Editing a nanobody against a polyketide cyclase/dehydrase

The target is a polyketide cyclase/dehydrase from Pseudomonadota.

Target sequence: MAITHTIRIGAPSEAVFVLYADVPSWTEWDSQTEDVSLPSGLTQGSAGWLKPCKGPKARIEVTQVRPGRSFTVESRLPFCRMVFGHDLQDDGVQTEATHWVRFTGPLAFLFRRVIGTGIDATLPDTLLGLKRVAEGRQTAR

Starting nanobody, numbered sequentially along the chain: QVQLQESGGGLVQAGGSLRLSCAVSGILVSLADMYWYRQAPGKQRELVAIISDDGLPIYADSAKGRFTISRDNTKNTVYLQMDNLKPEDTAVYYCNAQKSLKSYWGQGTQVTVSS

Folding the sequences together gives this model.
């Protein structure tokens, strides 16, 4: 079962996706990310690291990218993988952005309990930051 | 084997234009998501433009209004038309293809915009 949060953004999905693909901007809109490095950009197989504001630097790998629609990142833990999903659904006027996290592996239940509560509490803040920057760029046109 | 070969880079004066080409072999550009990235010294690679397998173009803010991505399926080639070039556009430009859970990179082509 994935931890899932959704927000409506007053911007087209292409404009929102540009923020995902602009990896250096992640620290601007996501208050939970202190620093990030993906030297090859947001592309499948790209590997790097992310330093959250709370917790240790985590190795990350981009496992799937669908331009304008979604991307997925994995981070490894002992006997567990965290999958971070990002989905966009455009209704022609606005975008529904959904961020979700899933834990898999033999110790998934442990890490979901230990880490998942914090992620569940902070994902709304990440989505609100995404909304604010994406909408801000639309009005600055 | 999948190969991507960029060409069309060079030295150009500010306000000028260049057209980059990415010739692809081993996969069909019509069935892949095709990307242009650029990298200036000391910076991470940054997105310039995407053309998805269904033909939808997506542009980074820095490229919007000045650059146009396109493809020619009969030549199996992707293009980046760059107009009104600025010194800030100076970078190595890379072509990238993503298909079947794999990602392929070209060697890059240098674009230098002088004032």
């Amino acid at each position: 079962m994935a931890i899932t949060h959704t927000i409506r953004i007053g911007a087209p999905s292409e404009a929102v996706f540009v923020l995902y693909a602009d990896v250096p901007s992640w620290t601007e809109w996501d208050s939970q990310t202190e620093d990030v490095s993906l030297p090859s950009g947001l592309t499948q197989g790209s590997a790097g690291w992310l330093k959250p504001c709370k917790g240790p630097k985590a190795r990350i790998e981009v496992t799937q990218v669908r331009p304008g629609r979604s991307f997925t990142v994995e981070s490894r833990l002992p006997f567990c993988r965290m999958v971070f999903g990002h989905d966009l659904q455009d209704d022609g006027v606005q975008t529904e952005a959904t961020h979700w996290v899933r834990f898999t592996g033999p110790l998934a239940f442990l890490f979901r309990r230990v880490i998942g509560t914090g992620i569940d509490a902070t994902l709304p803040d990440t989505l609100l930051g995404l909304k604010r920057v994406a909408e801000g760029r639309q009005t600055a046109r | 084997q999948v190969q991507l070969q960029e060409s069309g880079g060079g030295l150009v004066q500010a306000g000028g234009s260049l057209r980059l080409s990415c010739a692809v072999s081993g996969i069909l550009v019509s069935l892949a998501d095709m990307y242009w990235y650029r990298q200036a010294p000391g910076k991470q690679r940054e997105l310039v433009a995407i053309i998805s397998d269904d033909g939808l173009p997506i542009y980074a803010d820095s490229a919007k209004g000045r650059f146009t991505i396109s493809r020619d399926n009969t030549k199996n080639t992707v293009y980046l038309q760059m107009d009104n070039l600025k010194p800030e556009d100076t970078a190595v430009y890379y072509c990238n293809a993503q298909k079947s859970l794999k990602s392929y990179w070209g060697q890059g082509t240098q674009v230098t915009v002088s004032s």

All structures and binding outcomes here are computed, and none has been checked by experiment.

Round 1 edits the binder's Tyr35 to Gly, Ile50 to Pro and Ser103 to Gly. The variant is a far poorer predicted binder than the start. Originally, Ile50 in CDR2 rests against target Phe17 and Pro67, while Tyr35 and Ser103 only graze the target. The variant cannot be placed reliably, so its contacts are unknown. Lost hydrophobic bulk or a strand distorted by proline could be responsible.

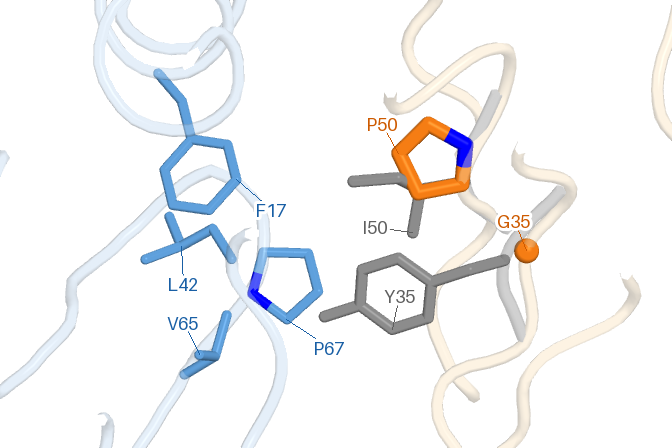
Ile50 to Pro and Tyr35 to Gly, overlaid on the earlier pose near target Phe17, Leu42, Val65 and Pro67, with old side chains gray, new ones orange and target residues blue. Here and below, any dashes link polar atoms that lie close in one sampled model; only those that persist from model to model count as bonds in the text.

Round 2 returns to the start and changes Pro57 to Lys, Gln98 to Asn and Ser103 to Gly. Together they are predicted to improve binding. In CDR3, Gln98 lay against target Thr43 and hydrogen bonded to the backbone of target Gln44; the shorter Asn instead bonds to Thr43 and lies against Gln44. Gly103 barely reaches the target, and position 57 makes no lasting contact before or after. In the framework, the binder's own Gln44 now meets target Pro39, and binder Arg45 gains a backbone-to-backbone hydrogen bond with Pro39 and contact with target Ser40. Binder Leu101 loses its packing on target Gln44. A closer fit along this target loop may explain the gain, though no single edit can be credited. All three carry forward.

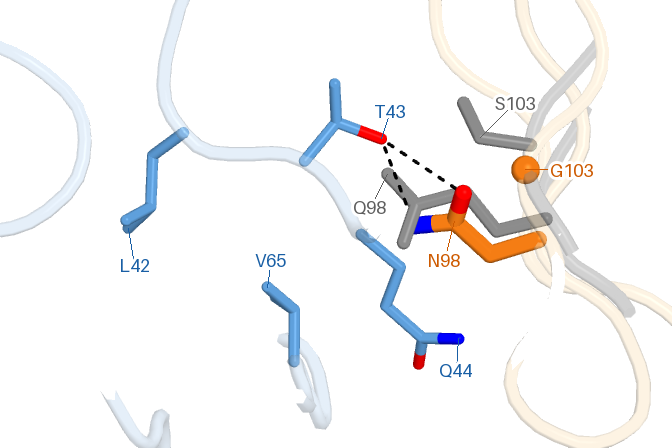
Gln98 to Asn and Ser103 to Gly beside target Leu42, Thr43, Gln44 and Val65.

Round 3 changes Ser52 to Thr and Leu56 to Ile in CDR2, and comes out far behind the best design so far in the prediction. Thr52 keeps the contact with target Pro67, but Ile56 only brushes target Glu14, where leucine packed. The new framework contacts with target Pro39 disappear, as does a hydrogen bond from binder Asn96 to target Thr43. Both new side chains branch close to the backbone, which may shift how the whole binder sits.

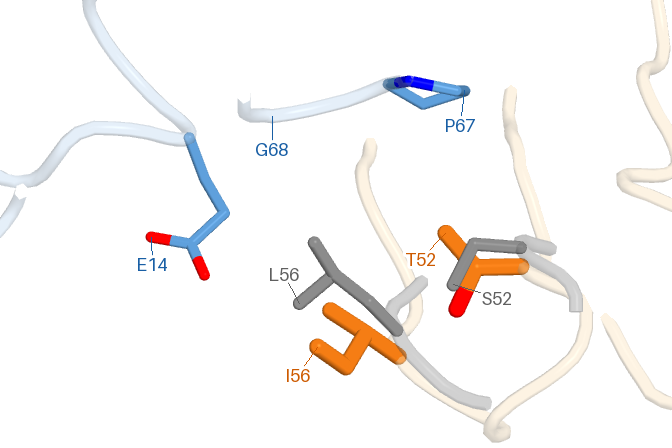
Leu56 to Ile and Ser52 to Thr with target Glu14, Pro67 and Gly68.

In round 4, binder Asp33 to Met and Asp54 to Tyr are computed to be unfavorable. Met33 extends its contact from target Pro67 to Val65 and Arg66 as well. Asp54 formed a salt bridge with target Arg69; Tyr54 lies against that arginine and hydrogen bonds to it and to the Pro67 backbone. Binder Asn98 gains a bond to the backbone of target Gln44, but the framework loses contacts with target Leu38 and Pro39. The added contacts apparently do not repay the lost charge pair and framework grip.

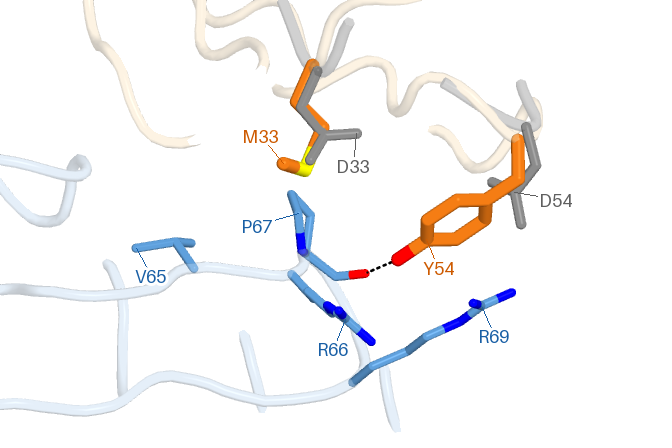
Asp33 to Met and Asp54 to Tyr with target Val65, Arg66, Pro67 and Arg69.

Round 5 changes Lys99 to Tyr and Ser100 to Ala in CDR3. The pair is favored by the calculation and joins the best design so far. Neither position holds a steady contact with the target before or after, and binder Leu101 loses contact with target Gln64, so the contacts do not explain the gain.

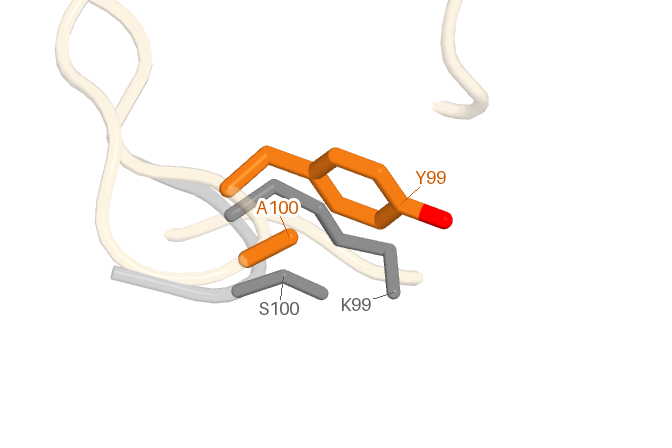
Lys99 to Tyr and Ser100 to Ala, with no target residue near enough to draw.

Round 6 tries binder Asp33 to Asn and Ile58 to Thr, which are predicted to impair binding greatly. Asp33 touched target Pro67, and Ile58 lay against target Glu14 and Pro67. No dependable binding position emerges for the variant. Threonine may be too small and polar to cover the proline ring, although the lost charge at position 33 could also matter.

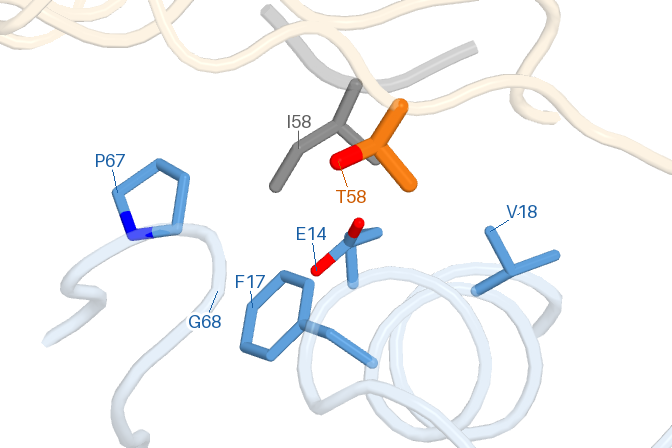
Ile58 to Thr with target Glu14, Phe17, Val18 and Pro67.

Round 7 changes binder Leu56 to Ser and Gly103 to Leu. The result is strongly disfavored by the calculation. Leu56 leaned on target Glu14 and Gly103 skimmed target Gln44, while the variant's placement is uncertain. Serine probably offers too little surface to the carbon stem of the glutamate, and leucine may crowd CDR3 where glycine left room.

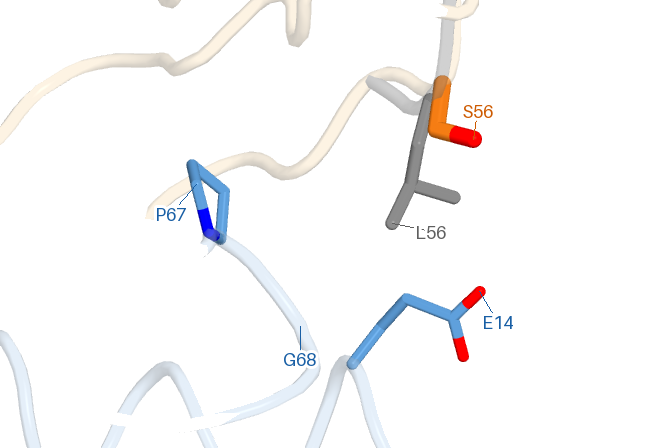
Leu56 to Ser, overlaid on the earlier pose near target Glu14, Pro67 and Gly68.

Round 8 combines Asp33 to Pro, Ile50 to Leu and Leu56 to Phe, giving a much poorer predicted binder. The replaced binder residues together covered target Glu14, Phe17 and Pro67, and their successors cannot be assigned contacts with confidence. Positions 50 and 56 remain hydrophobic, so shape may matter as much as greasiness here, unless proline disrupts CDR1.

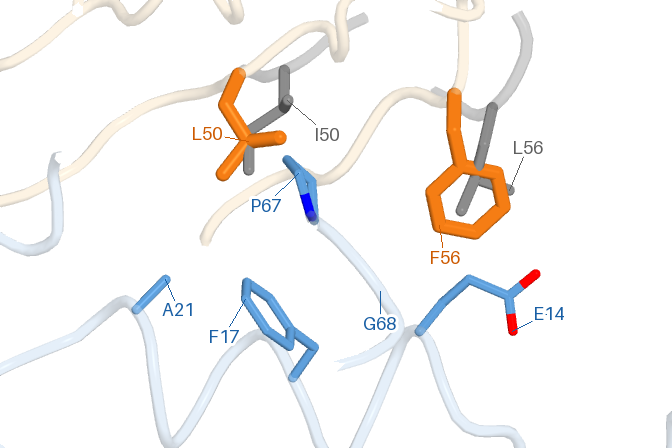
Leu56 to Phe and Ile50 to Leu with target Glu14, Phe17, Ala21 and Pro67.

In round 9, binder Ile58 to Val and Asn96 to Leu are computed to be highly unfavorable. Asn96 both touched and hydrogen bonded to target Thr43, and a leucine side chain cannot make that bond. Valine also has less reach than isoleucine toward target Glu14 and Pro67. Either loss could contribute, but the variant has no trustworthy pose in which to check.

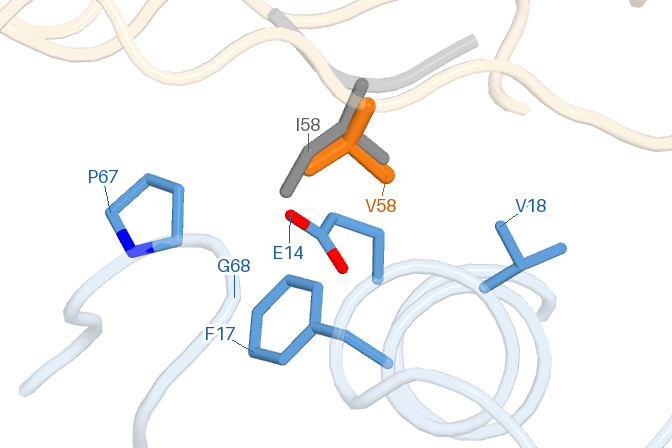
Ile58 to Val with target Glu14, Phe17, Val18 and Pro67.

Round 10 edits binder Tyr35 to Met, Asn98 to Leu and Lys102 to Leu. This set falls far behind in the prediction, with no settled position on the target. Tyr35 and Lys102 made only glancing contacts, whereas Asn98 bonded to target Thr43. Removing its amide is a plausible cause, though the other edits cannot be excluded.

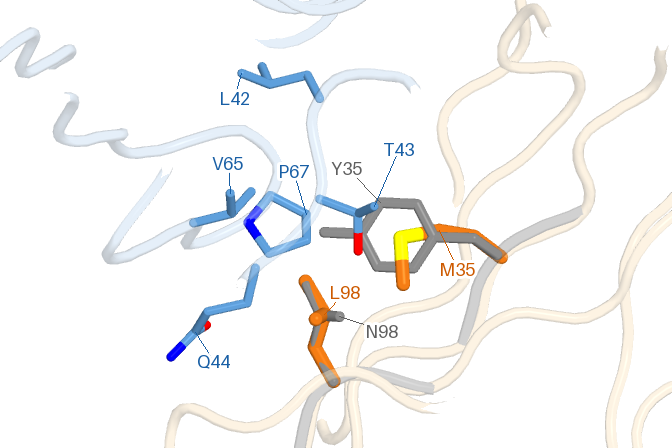
Asn98 to Leu and Tyr35 to Met, overlaid on the earlier pose near target Leu42, Thr43, Gln44, Val65 and Pro67.

Round 11 changes binder Asp33 to Gln and Gly103 back to Ser, and is predicted to impair binding. Gln33 meets target Pro67 as aspartate did. Ser103 lightly touches target Thr43 in addition to target Gln44. These small differences leave the outcome unexplained.

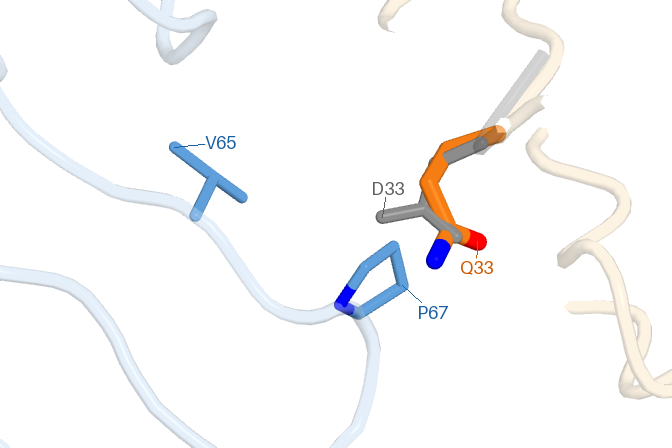
Asp33 to Gln with target Val65 and Pro67.

Round 12 brings together binder Tyr35 to Arg, Ile50 to Leu and Asn98 to Leu. The calculation disfavors them heavily and yields no reliable complex. Arginine would put a charge where tyrosine grazed the nonpolar target residues Leu42, Val65 and Pro67. Leu50 would alter the fit against target Phe17, and Leu98 lacks the amide that suited target Thr43. Any of these may be costly.

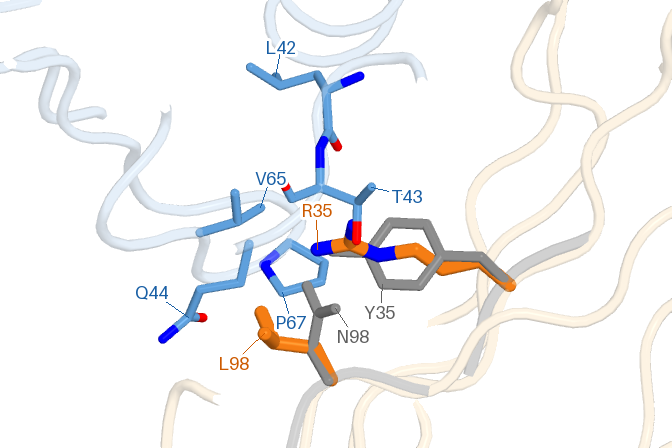
Asn98 to Leu and Tyr35 to Arg, overlaid on the earlier pose near target Leu42, Thr43, Gln44, Val65 and Pro67.

Round 13 changes Ile50 to Gly and Ser52 to Leu in CDR2. The variant is a far poorer predicted binder, and its new contacts cannot be read. Glycine removes the side chain that covered target Phe17 and Pro67, while leucine adds bulk where a small serine already reached Pro67. A gap beside a crowded spot is a reasonable interpretation.

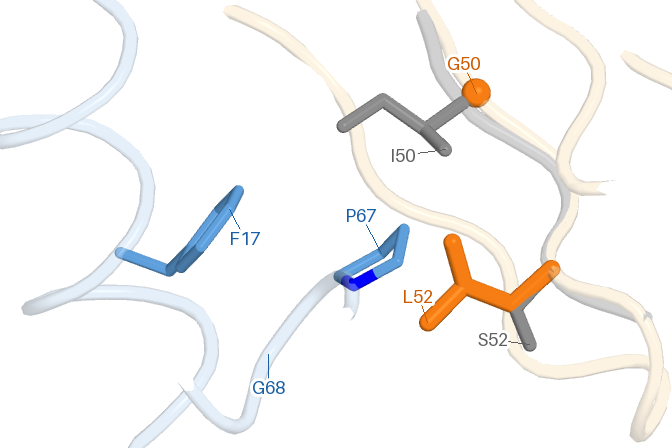
Ser52 to Leu and Ile50 to Gly, overlaid on the earlier pose near target Phe17, Pro67 and Gly68.

Round 14 tries Asn98 to Leu and Leu101 to Thr in CDR3, which are computed to be very unfavorable. Asn98 bonded to target Thr43, and the backbone of Leu101 bonded to target Gln44. The variant finds no convincing placement. Every variant carrying Leu98 has fared much worse, which suggests a need for a polar side chain there, although that edit never appears alone.

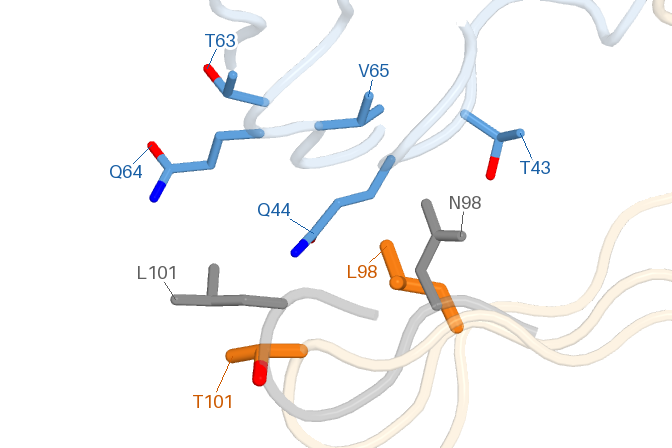
Asn98 to Leu and Leu101 to Thr with target Thr43, Gln44, Thr63 and Gln64.

Round 15 changes binder Leu31 to Ile and Leu101 to Phe. It comes out ahead of the best design so far in the prediction, and both edits are kept. Position 31 has no steady target contact in either form. Phe101 gives up the backbone hydrogen bond to target Gln44 and settles against target Gln64. The flat ring may offer that glutamine a broader surface, though an indirect effect of Ile31 remains possible.

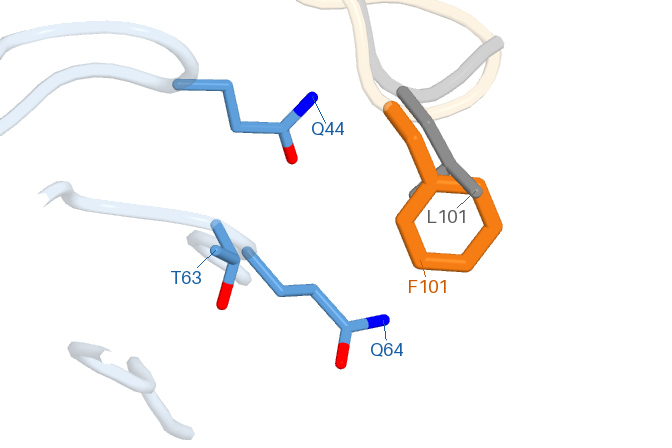
Leu101 to Phe with target Gln44, Thr63 and Gln64.

The best design overall is the one from round 15. It carries Leu31 to Ile, Pro57 to Lys, Gln98 to Asn, Lys99 to Tyr, Ser100 to Ala, Leu101 to Phe and Ser103 to Gly. It is a far better predicted binder than the start, with moderate confidence in the modelled interface.

Final sequence: QVQLQESGGGLVQAGGSLRLSCAVSGILVSIADMYWYRQAPGKQRELVAIISDDGLKIYADSAKGRFTISRDNTKNTVYLQMDNLKPEDTAVYYCNANYAFKGYWGQGTQVTVSS

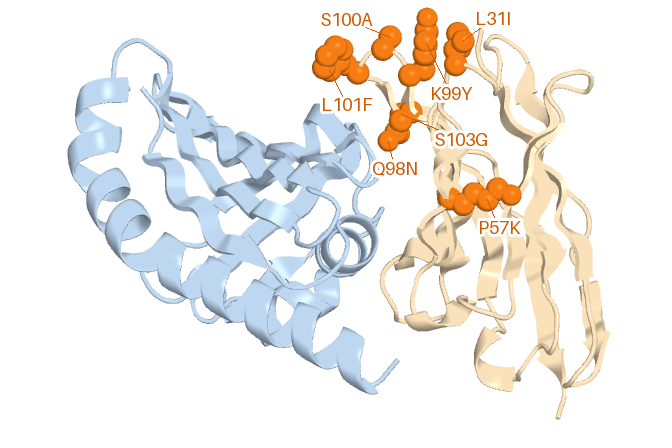
The whole final complex, with the target pale blue, the binder pale orange and side chains that differ from the start as orange spheres.

The predictions favor a binder that covers the target's Glu14, Phe17 and Pro67 patch with aliphatic side chains: Ile50, Leu56 and Ile58, flanked by a small Ser52 and by Asp33. They also favor retaining acidic residues opposite the target's arginines, with binder Asp54 facing Arg69 and Asp61, which is never edited, facing Arg137.

Along the target loop from Leu38 to Gln44, the favored design relies heavily on hydrogen bonds. Binder framework residues Tyr37, Gln44 and Arg45 bond to the loop's backbone, Trp105 lies against it, and the short amides of Asn96 and Asn98 bond to target Thr43. The preferred CDR3 also has an aromatic Phe101 against target Gln64 and a glycine at 103.

The predictions argue against replacing the binder's Asn96 or Asn98 with leucine, shrinking or reshaping its CDR2 hydrophobic residues, enlarging Ser52, and giving up Asp33, Tyr35 or Asp54. Because every round combines edits, each of these preferences is an inference from groups of changes.